Designing a nanobody against a KTSC domain

How can a binder cover a surface where nonpolar side chains lie among hydroxyls, amides and a carboxylate? Burying the nonpolar groups pays, but polar groups that lose their water need new partners. That is the problem at this largely helical site on a KTSC domain-containing protein from Winslowiella. All structures and binding effects here are computed, and none is measured.

Target sequence: MKRRSVNSSKIHTVAYDMENKLLEIEFQQRDIYRYQQVPLTVFHLLMAAESKGQFFAENIRHHYPANRIG

Starting nanobody, the first parent sequence: QVQLQESGGGTVQPGGSLKLSCSAAPERTLRLVLMGWFRQAPGQEREFVAGINWRGGSTYYADSVKGRFTISRDNAMNAVYLQMNSVKAEDTAVYYCAADFYAGGRSRGPIAEYWGQGTQVTVSS

Modelled complex:
Amino acid sequence: MKRRSVNSSKIHTVAYDMENKLLEIEFQQRDIYRYQQVPLTVFHLLMAAESKGQFFAENIRHHYPANRIG
Amino acid sequence: QVQLQESGGGTVQPGGSLKLSCSAAPERTLRLVLMGWFRQAPGQEREFVAGINWRGGSTYYADSVKGRFTISRDNAMNAVYLQMNSVKAEDTAVYYCAADFYAGGRSRGPIAEYWGQGTQVTVSS
């Protein structure tokens, strides 16, 4: 799983595992959450969004099974 | 299941225009979440081109196509279109349509992603 730094006030890094459809988000506070069942299309829209924090809040945060991993 | 039908591929001159179409024919009660386009050139990874969130109609573009490509939709037909303007040699690729649906036709729960077979776009001088 390749981790990428992003330019966001809320999100520090993003990683995506295409085979298992796992999205990992490290927030600026350094906590890391894993989101399950996240389609490749959703990951790419997040990476293309002008406001990644807003996209996350609206389209990811409460829409996929999640757990803290760090 | 979901069947995606792509059309509109072909050969186009640099600087020219081409329009791709994709329609989704979901069986029964599947509910569309988003549709988009990806492309893959020989020896390269499949890359995102453009997408549209069905909920609010917001559009998203890869940096490499901003200002040149426009994604649009027809809600009644579950169809998405990619208008390709000012095409370049690097736009040569197989273009794939992708669509996400809620499994079971509900507005929550698991989302399944489906892909078309691809349509070739060739930009040649």
């Amino acid at each position: 799983m390749k981790r990428r730094s992003v330019n966001s006030s809320k999100i520090h890094t993003v990683a995506y595992d295409m085979e298992n459809k796992l999205l990992e988000i490290e927030f600026q506070q350094r906590d890391i959450y894993r989101y399950q069942q996240v389609p490749l299309t959703v990951f790419h829209l997040l990476m293309a969004a002008e406001s990644k924090g807003q996209f996350f809040a609206e389209n990811i945060r409460h829409h996929y099974p999640a757990n803290r991993i760090g | 299941q979901v069947q995606l039908q792509e059309s509109g591929g072909g050969t186009v001159q640099p600087g020219g225009s081409l329009k791709l179409s994709c329609s989704a024919a979901p069986e029964r009660t599947l509910r569309l979440v988003l549709m988009g386009w990806f492309r893959q050139a020989p020896g390269q990874e499949r890359e995102f081109v453009a997408g549209i969130n069905w909920r609010g109609g917001s559009t998203y573009y890869a940096d490499s196509v901003k200002g040149r490509f426009t994604i649009s939709r027809d809600n009644a037909m579950n169809a998405v279109y990619l208008q390709m303007n000012s095409v370049k040699a690097e736009d040569t690729a197989v273009y794939y349509c992708a669509a996400d649906f809620y499994a079971g036709g509900r507005s929550r729960g698991p989302i399944a992603e489906y892909w078309g077979q691809g349509t070739q776009v060739t930009v040649s001088s």

Numbering runs sequentially along each chain, without an antibody scheme. Every mutation is in the nanobody.

1. What does N53E do in CDR2? Result: a predicted gain. Asn53 hydrogen-bonds to the target's Asn59, whereas Glu53 only grazes Leu45, Phe55 and Asn59. Elsewhere, the nanobody's Glu113 picks up contact with target Thr41. That adjustment may help, but the contacts give no clear explanation. The mutation enters the parent sequence.

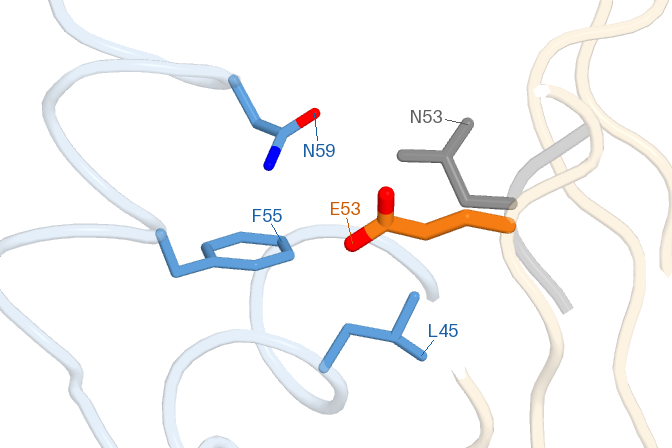
N53E near target Leu45, Phe55 and Asn59, with the old side chain gray, the new one orange and target residues blue. Throughout, dashed lines are the polar contacts of just the one model drawn; the description keeps to bonds found in a majority of the models.

2. How does a long, charged side chain fare in CDR3, with I111R? Result: computed binding goes down. Ile111 rests against the target's Pro39 and Tyr64. Arginine trades this packing for a hydrogen bond to Tyr64, while the nanobody's Glu113 loses its bond to the Leu40 backbone and its packing on Thr41. The new bond apparently cannot cover those costs, so Ile111 stays.

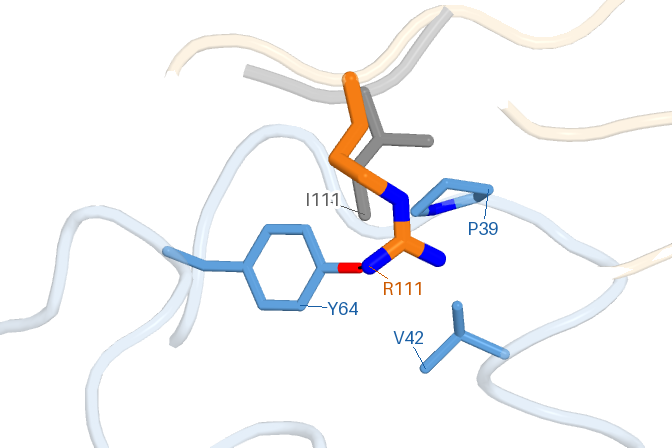
I111R with target Pro39, Val42 and Tyr64.

3. What follows from G104S, also in CDR3? Result: essentially no predicted change. Neither glycine nor serine makes lasting contact with the target, so the added hydroxyl presumably has little to act on. The parent sequence is kept.

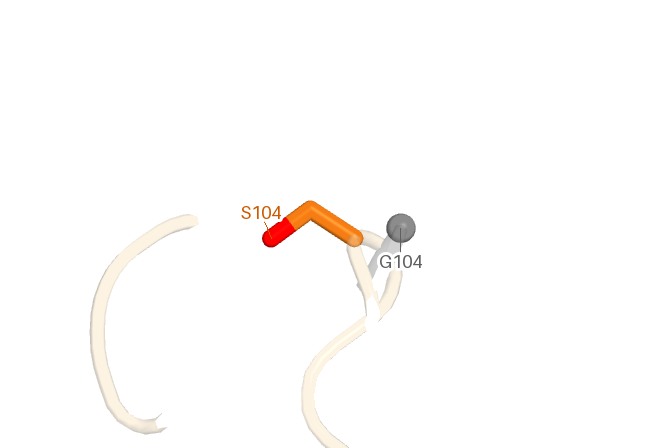
G104S, with no target residue close enough to be drawn.

4. What happens when L34D puts an acid in CDR1? Result: a large predicted loss. Leu34 lies against the target's Thr41 and Leu45. The candidate has no reliably modelled pose, so its contacts are unknown. A likely cause is that aspartate removes nonpolar surface and brings a charge that is costly to bury. Leu34 is retained.

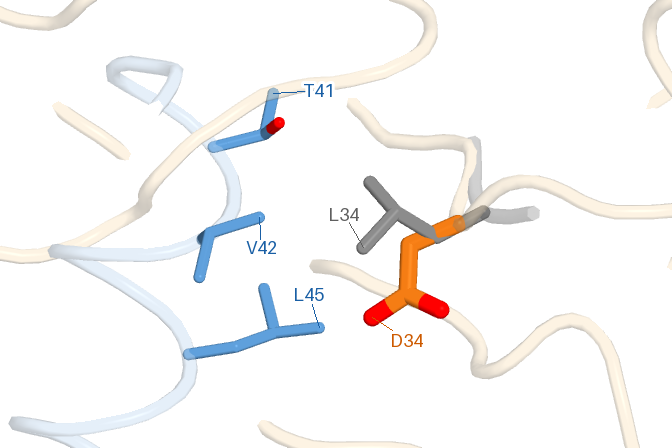
L34D laid onto the parent's pose, with target Thr41, Val42 and Leu45.

5. How does Y60V, a smaller side chain in CDR2, compare? Result: it is computed to be strongly unfavorable. Tyr60 spreads across the target's Leu45, Ala48, Ala49 and Phe55. With valine, the binding arrangement becomes uncertain, plausibly because a short, branched group cannot cover that nonpolar patch. Tyrosine stays.

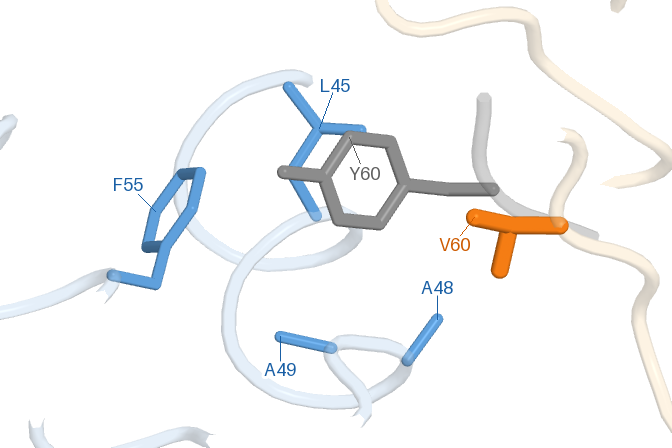
Y60V with target Leu45, Ala48, Ala49 and Phe55.

6. What is the effect of D100S in CDR3? Result: computed binding falls sharply. Asp100 hydrogen-bonds to the target's Thr41, and the serine candidate cannot be placed with confidence. Serine changes charge, size and bonding together, so this comparison alone cannot say which matters. The mutation is dropped.

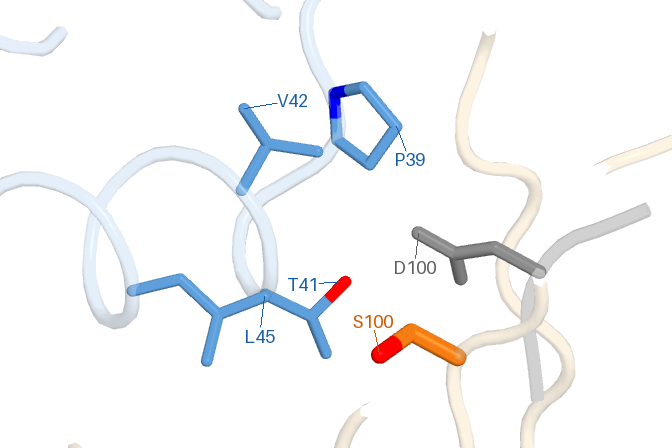
D100S with target Pro39, Thr41, Val42 and Leu45.

7. What does a ring at position 111 do, with I111P? Result: computed binding goes up. Proline gives up isoleucine's contact with target Pro39 but keeps Tyr64, and the nanobody's neighboring Pro110 now settles against Gln37 and Tyr64. Consecutive prolines may hold CDR3 in a suitable shape. Together with the arginine result, this suggests a preference for compact, nonpolar side chains here. Pro111 is carried forward.

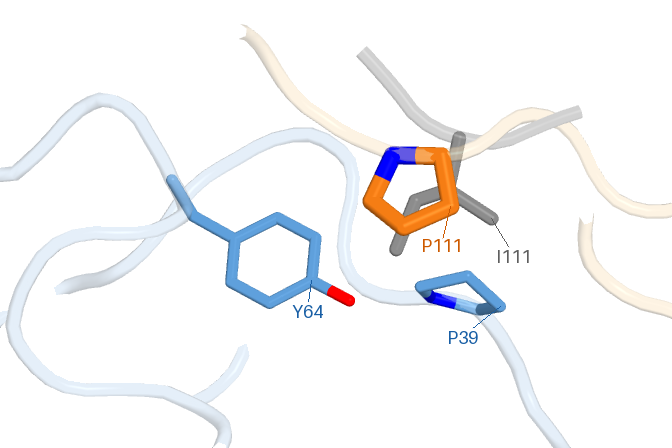
I111P with target Pro39 and Tyr64.

8. How does the aromatic mutation E113F fare in CDR3? Result: a large predicted loss. Glu113 packs against the target's Pro39 and Thr41, and hydrogen-bonds to the backbone of Leu40 and Thr41 and to the Thr41 side chain. A phenyl ring cannot replace these bonds, which probably explains why no dependable pose emerges. Glutamate remains.

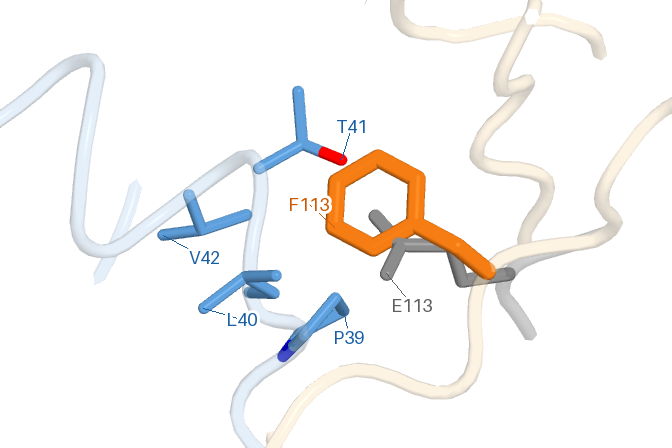
E113F laid onto the parent's pose, with target Pro39, Leu40, Thr41 and Val42.

9. What comes of P110E in the same loop? Result: it is computed to be about neutral. Pro110 contacts the target's Gln37 and Tyr64, while glutamate merely brushes Gln37. However, the nanobody's Tyr102 now packs against His63 and hydrogen-bonds to Tyr64, and its Glu53 bonds to Asn59. These additions may offset the lost packing. The parent sequence keeps proline.

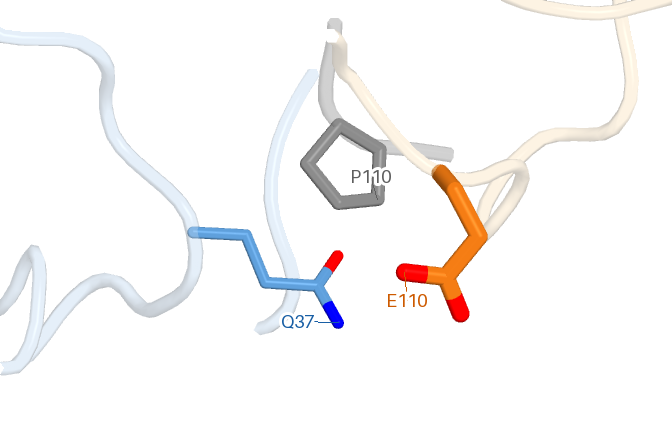
P110E near target Gln37, with the old binder laid onto the new pose.

10. What does E53D do, keeping the charge on a shorter chain? Result: it is computed to be very unfavorable. Glu53 lightly touches the target's Phe55 and Asn59, and aspartate only Asn59. The nanobody's Leu34 and Phe48 even gain contacts, with Thr41 and Ala48 respectively. These small shifts do not account for the outcome, though charge alone evidently does not decide this position. Glu53 stays.

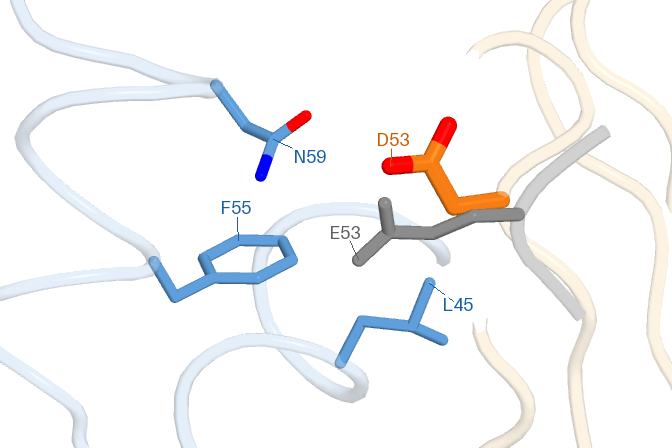
E53D with target Leu45, Phe55 and Asn59.

11. How does L34M compare in CDR1? Result: a predicted gain. In this parent, Leu34 contacts the target's Val42 and Leu45. Methionine keeps both and extends to Phe55 and Asn59, while the nanobody's Pro111 gains contact with Pro39. A flexible, nonpolar chain seems to fill this space better, consistent with aspartate's poor showing. Met34 joins the parent sequence.

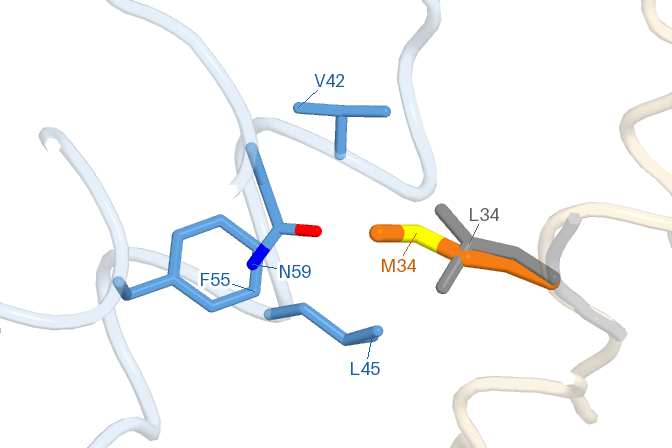
L34M with target Val42, Leu45, Phe55 and Asn59.

12. And what does methionine do in CDR2, with Y60M? Result: computed binding drops steeply. Met60 reaches the same target residues as tyrosine: Leu45, Ala48, Ala49 and Phe55. The nanobody's Tyr102 gains a hydrogen bond to His63, and its Pro111 leaves Pro39. The contacts alone do not explain so large a loss, but the valine and methionine results both suggest that a broad, rigid ring matters. Tyr60 is kept.

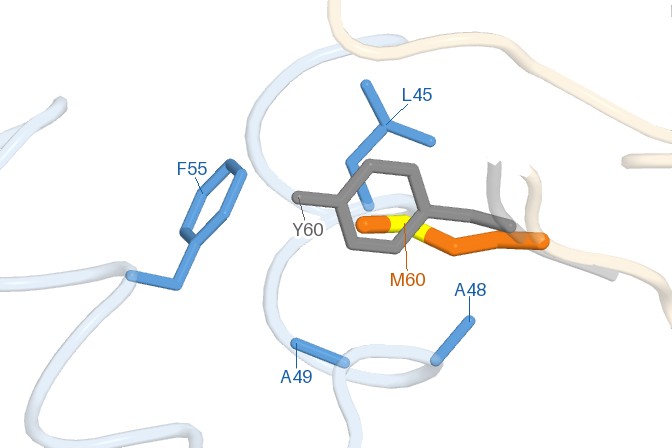
Y60M with target Leu45, Ala48, Ala49 and Phe55.

13. What does added bulk do at the base of CDR3, with A98I? Result: a large predicted loss. Ala98 scarcely reaches the target's Thr41, whereas isoleucine packs against it. The nanobody's Asp100 and Glu113 gain packing on Thr41 and Leu40 respectively, while its Met34 loses Asn59. Crowding is a possible cause, although these contacts do not establish it. Alanine remains.

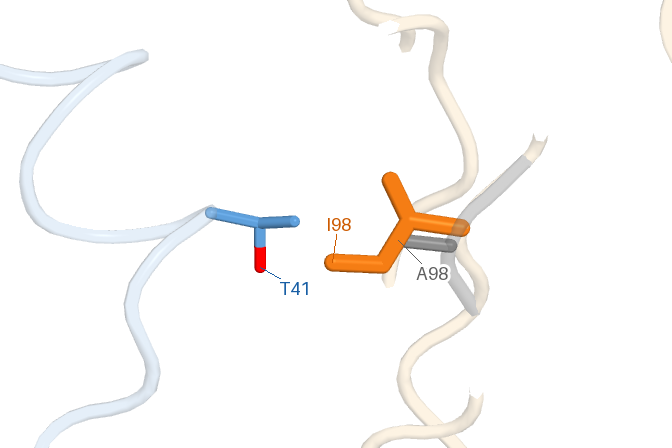
A98I with target Thr41.

14. How does a nonpolar residue fare at position 100, with D100V? Result: it is computed to be favorable. In this parent, Asp100 packs against target Pro39 without its earlier hydrogen bond, and valine keeps that packing. The nanobody's Met34 shifts from Phe55 and Asn59 to Thr41, Tyr102 bonds to His63, and Pro111 loses Pro39. Its Glu53 also approaches the like-charged target Glu58. Valine may fill the space without the cost of burying a charge, whereas serine, tested in an earlier parent, may be too small and polar. Val100 is adopted.

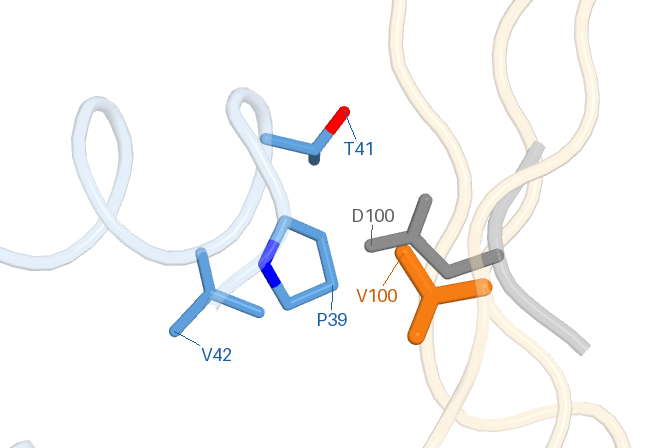
D100V with target Pro39, Thr41 and Val42.

15. What follows when G51T adds a side chain in CDR2? Result: computed binding goes far down. Gly51 sits just within reach of the target's Leu45, and the threonine candidate has no trustworthy pose. There may be too little room for a branched group. Glycine stays.

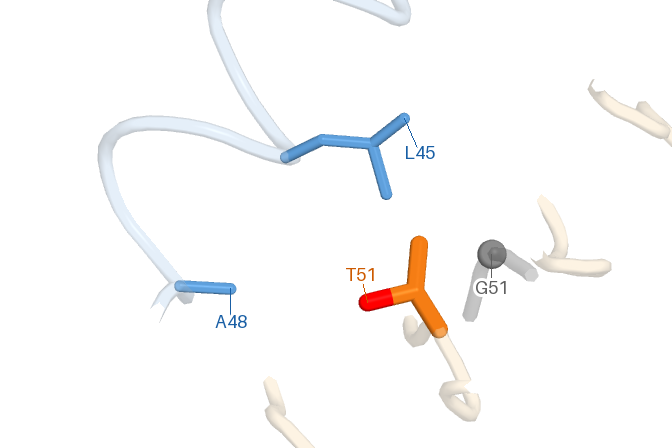
G51T with target Leu45 and Ala48.

16. What does S58R do in the same loop? Result: predicted binding is about unchanged. Ser58 has no persistent target contact, and arginine only skims the target's Gln54. No salt bridge to Glu58 appears, so the added charge seems to contribute little. The parent sequence stands.

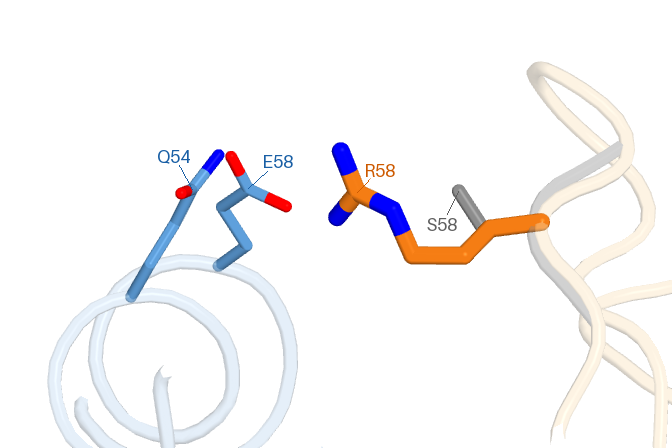
S58R with target Gln54 and Glu58.

The best design overall is candidate 14, carrying L34M, N53E, D100V and I111P. It shows a large predicted gain over the start, and its interface is modelled with confidence.

Final sequence: QVQLQESGGGTVQPGGSLKLSCSAAPERTLRLVMMGWFRQAPGQEREFVAGIEWRGGSTYYADSVKGRFTISRDNAMNAVYLQMNSVKAEDTAVYYCAAVFYAGGRSRGPPAEYWGQGTQVTVSS

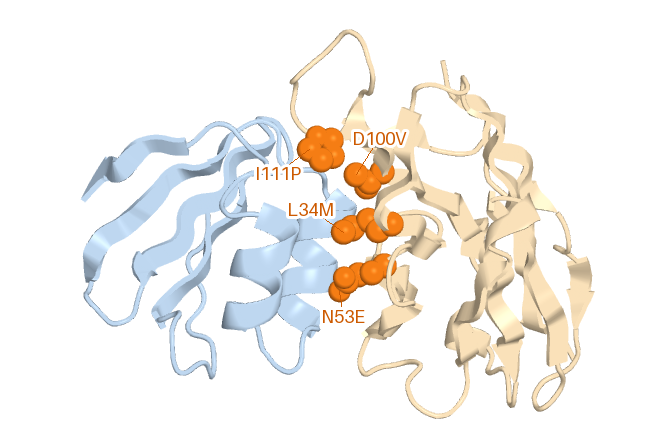
The final complex, with the target pale blue, the nanobody pale orange and side chains that differ from the start as orange spheres.

What, then, does this target want? The predictions favor nonpolar cover for its helical face: the nanobody's aromatic Tyr60 over Leu45, Ala48, Ala49 and Phe55, and flexible Met34 against Thr41, Val42 and Leu45. Framework residues Phe38, Phe48 and Trp115, never varied here, together cover the target's Leu40, Thr41, His44 and Leu45.

In CDR3, the predictions favor Glu113 as a hydrogen-bond partner for the target's Thr41 and the Leu40–Thr41 backbone. They also favor compact, nonpolar residues, with Val100 against Pro39 and Pro111 against His63 and Tyr64, while Tyr102 bonds to His63. At nanobody position 53, glutamate is preferred for unclear reasons, and positions 58, 104 and 110 tolerate the mutations tried.

In the nanobody, the predictions argue against aspartate at 34 or 53, serine at 100, arginine at 111, losing the ring at 60 or the carboxylate at 113, and branched bulk at 51 or 98.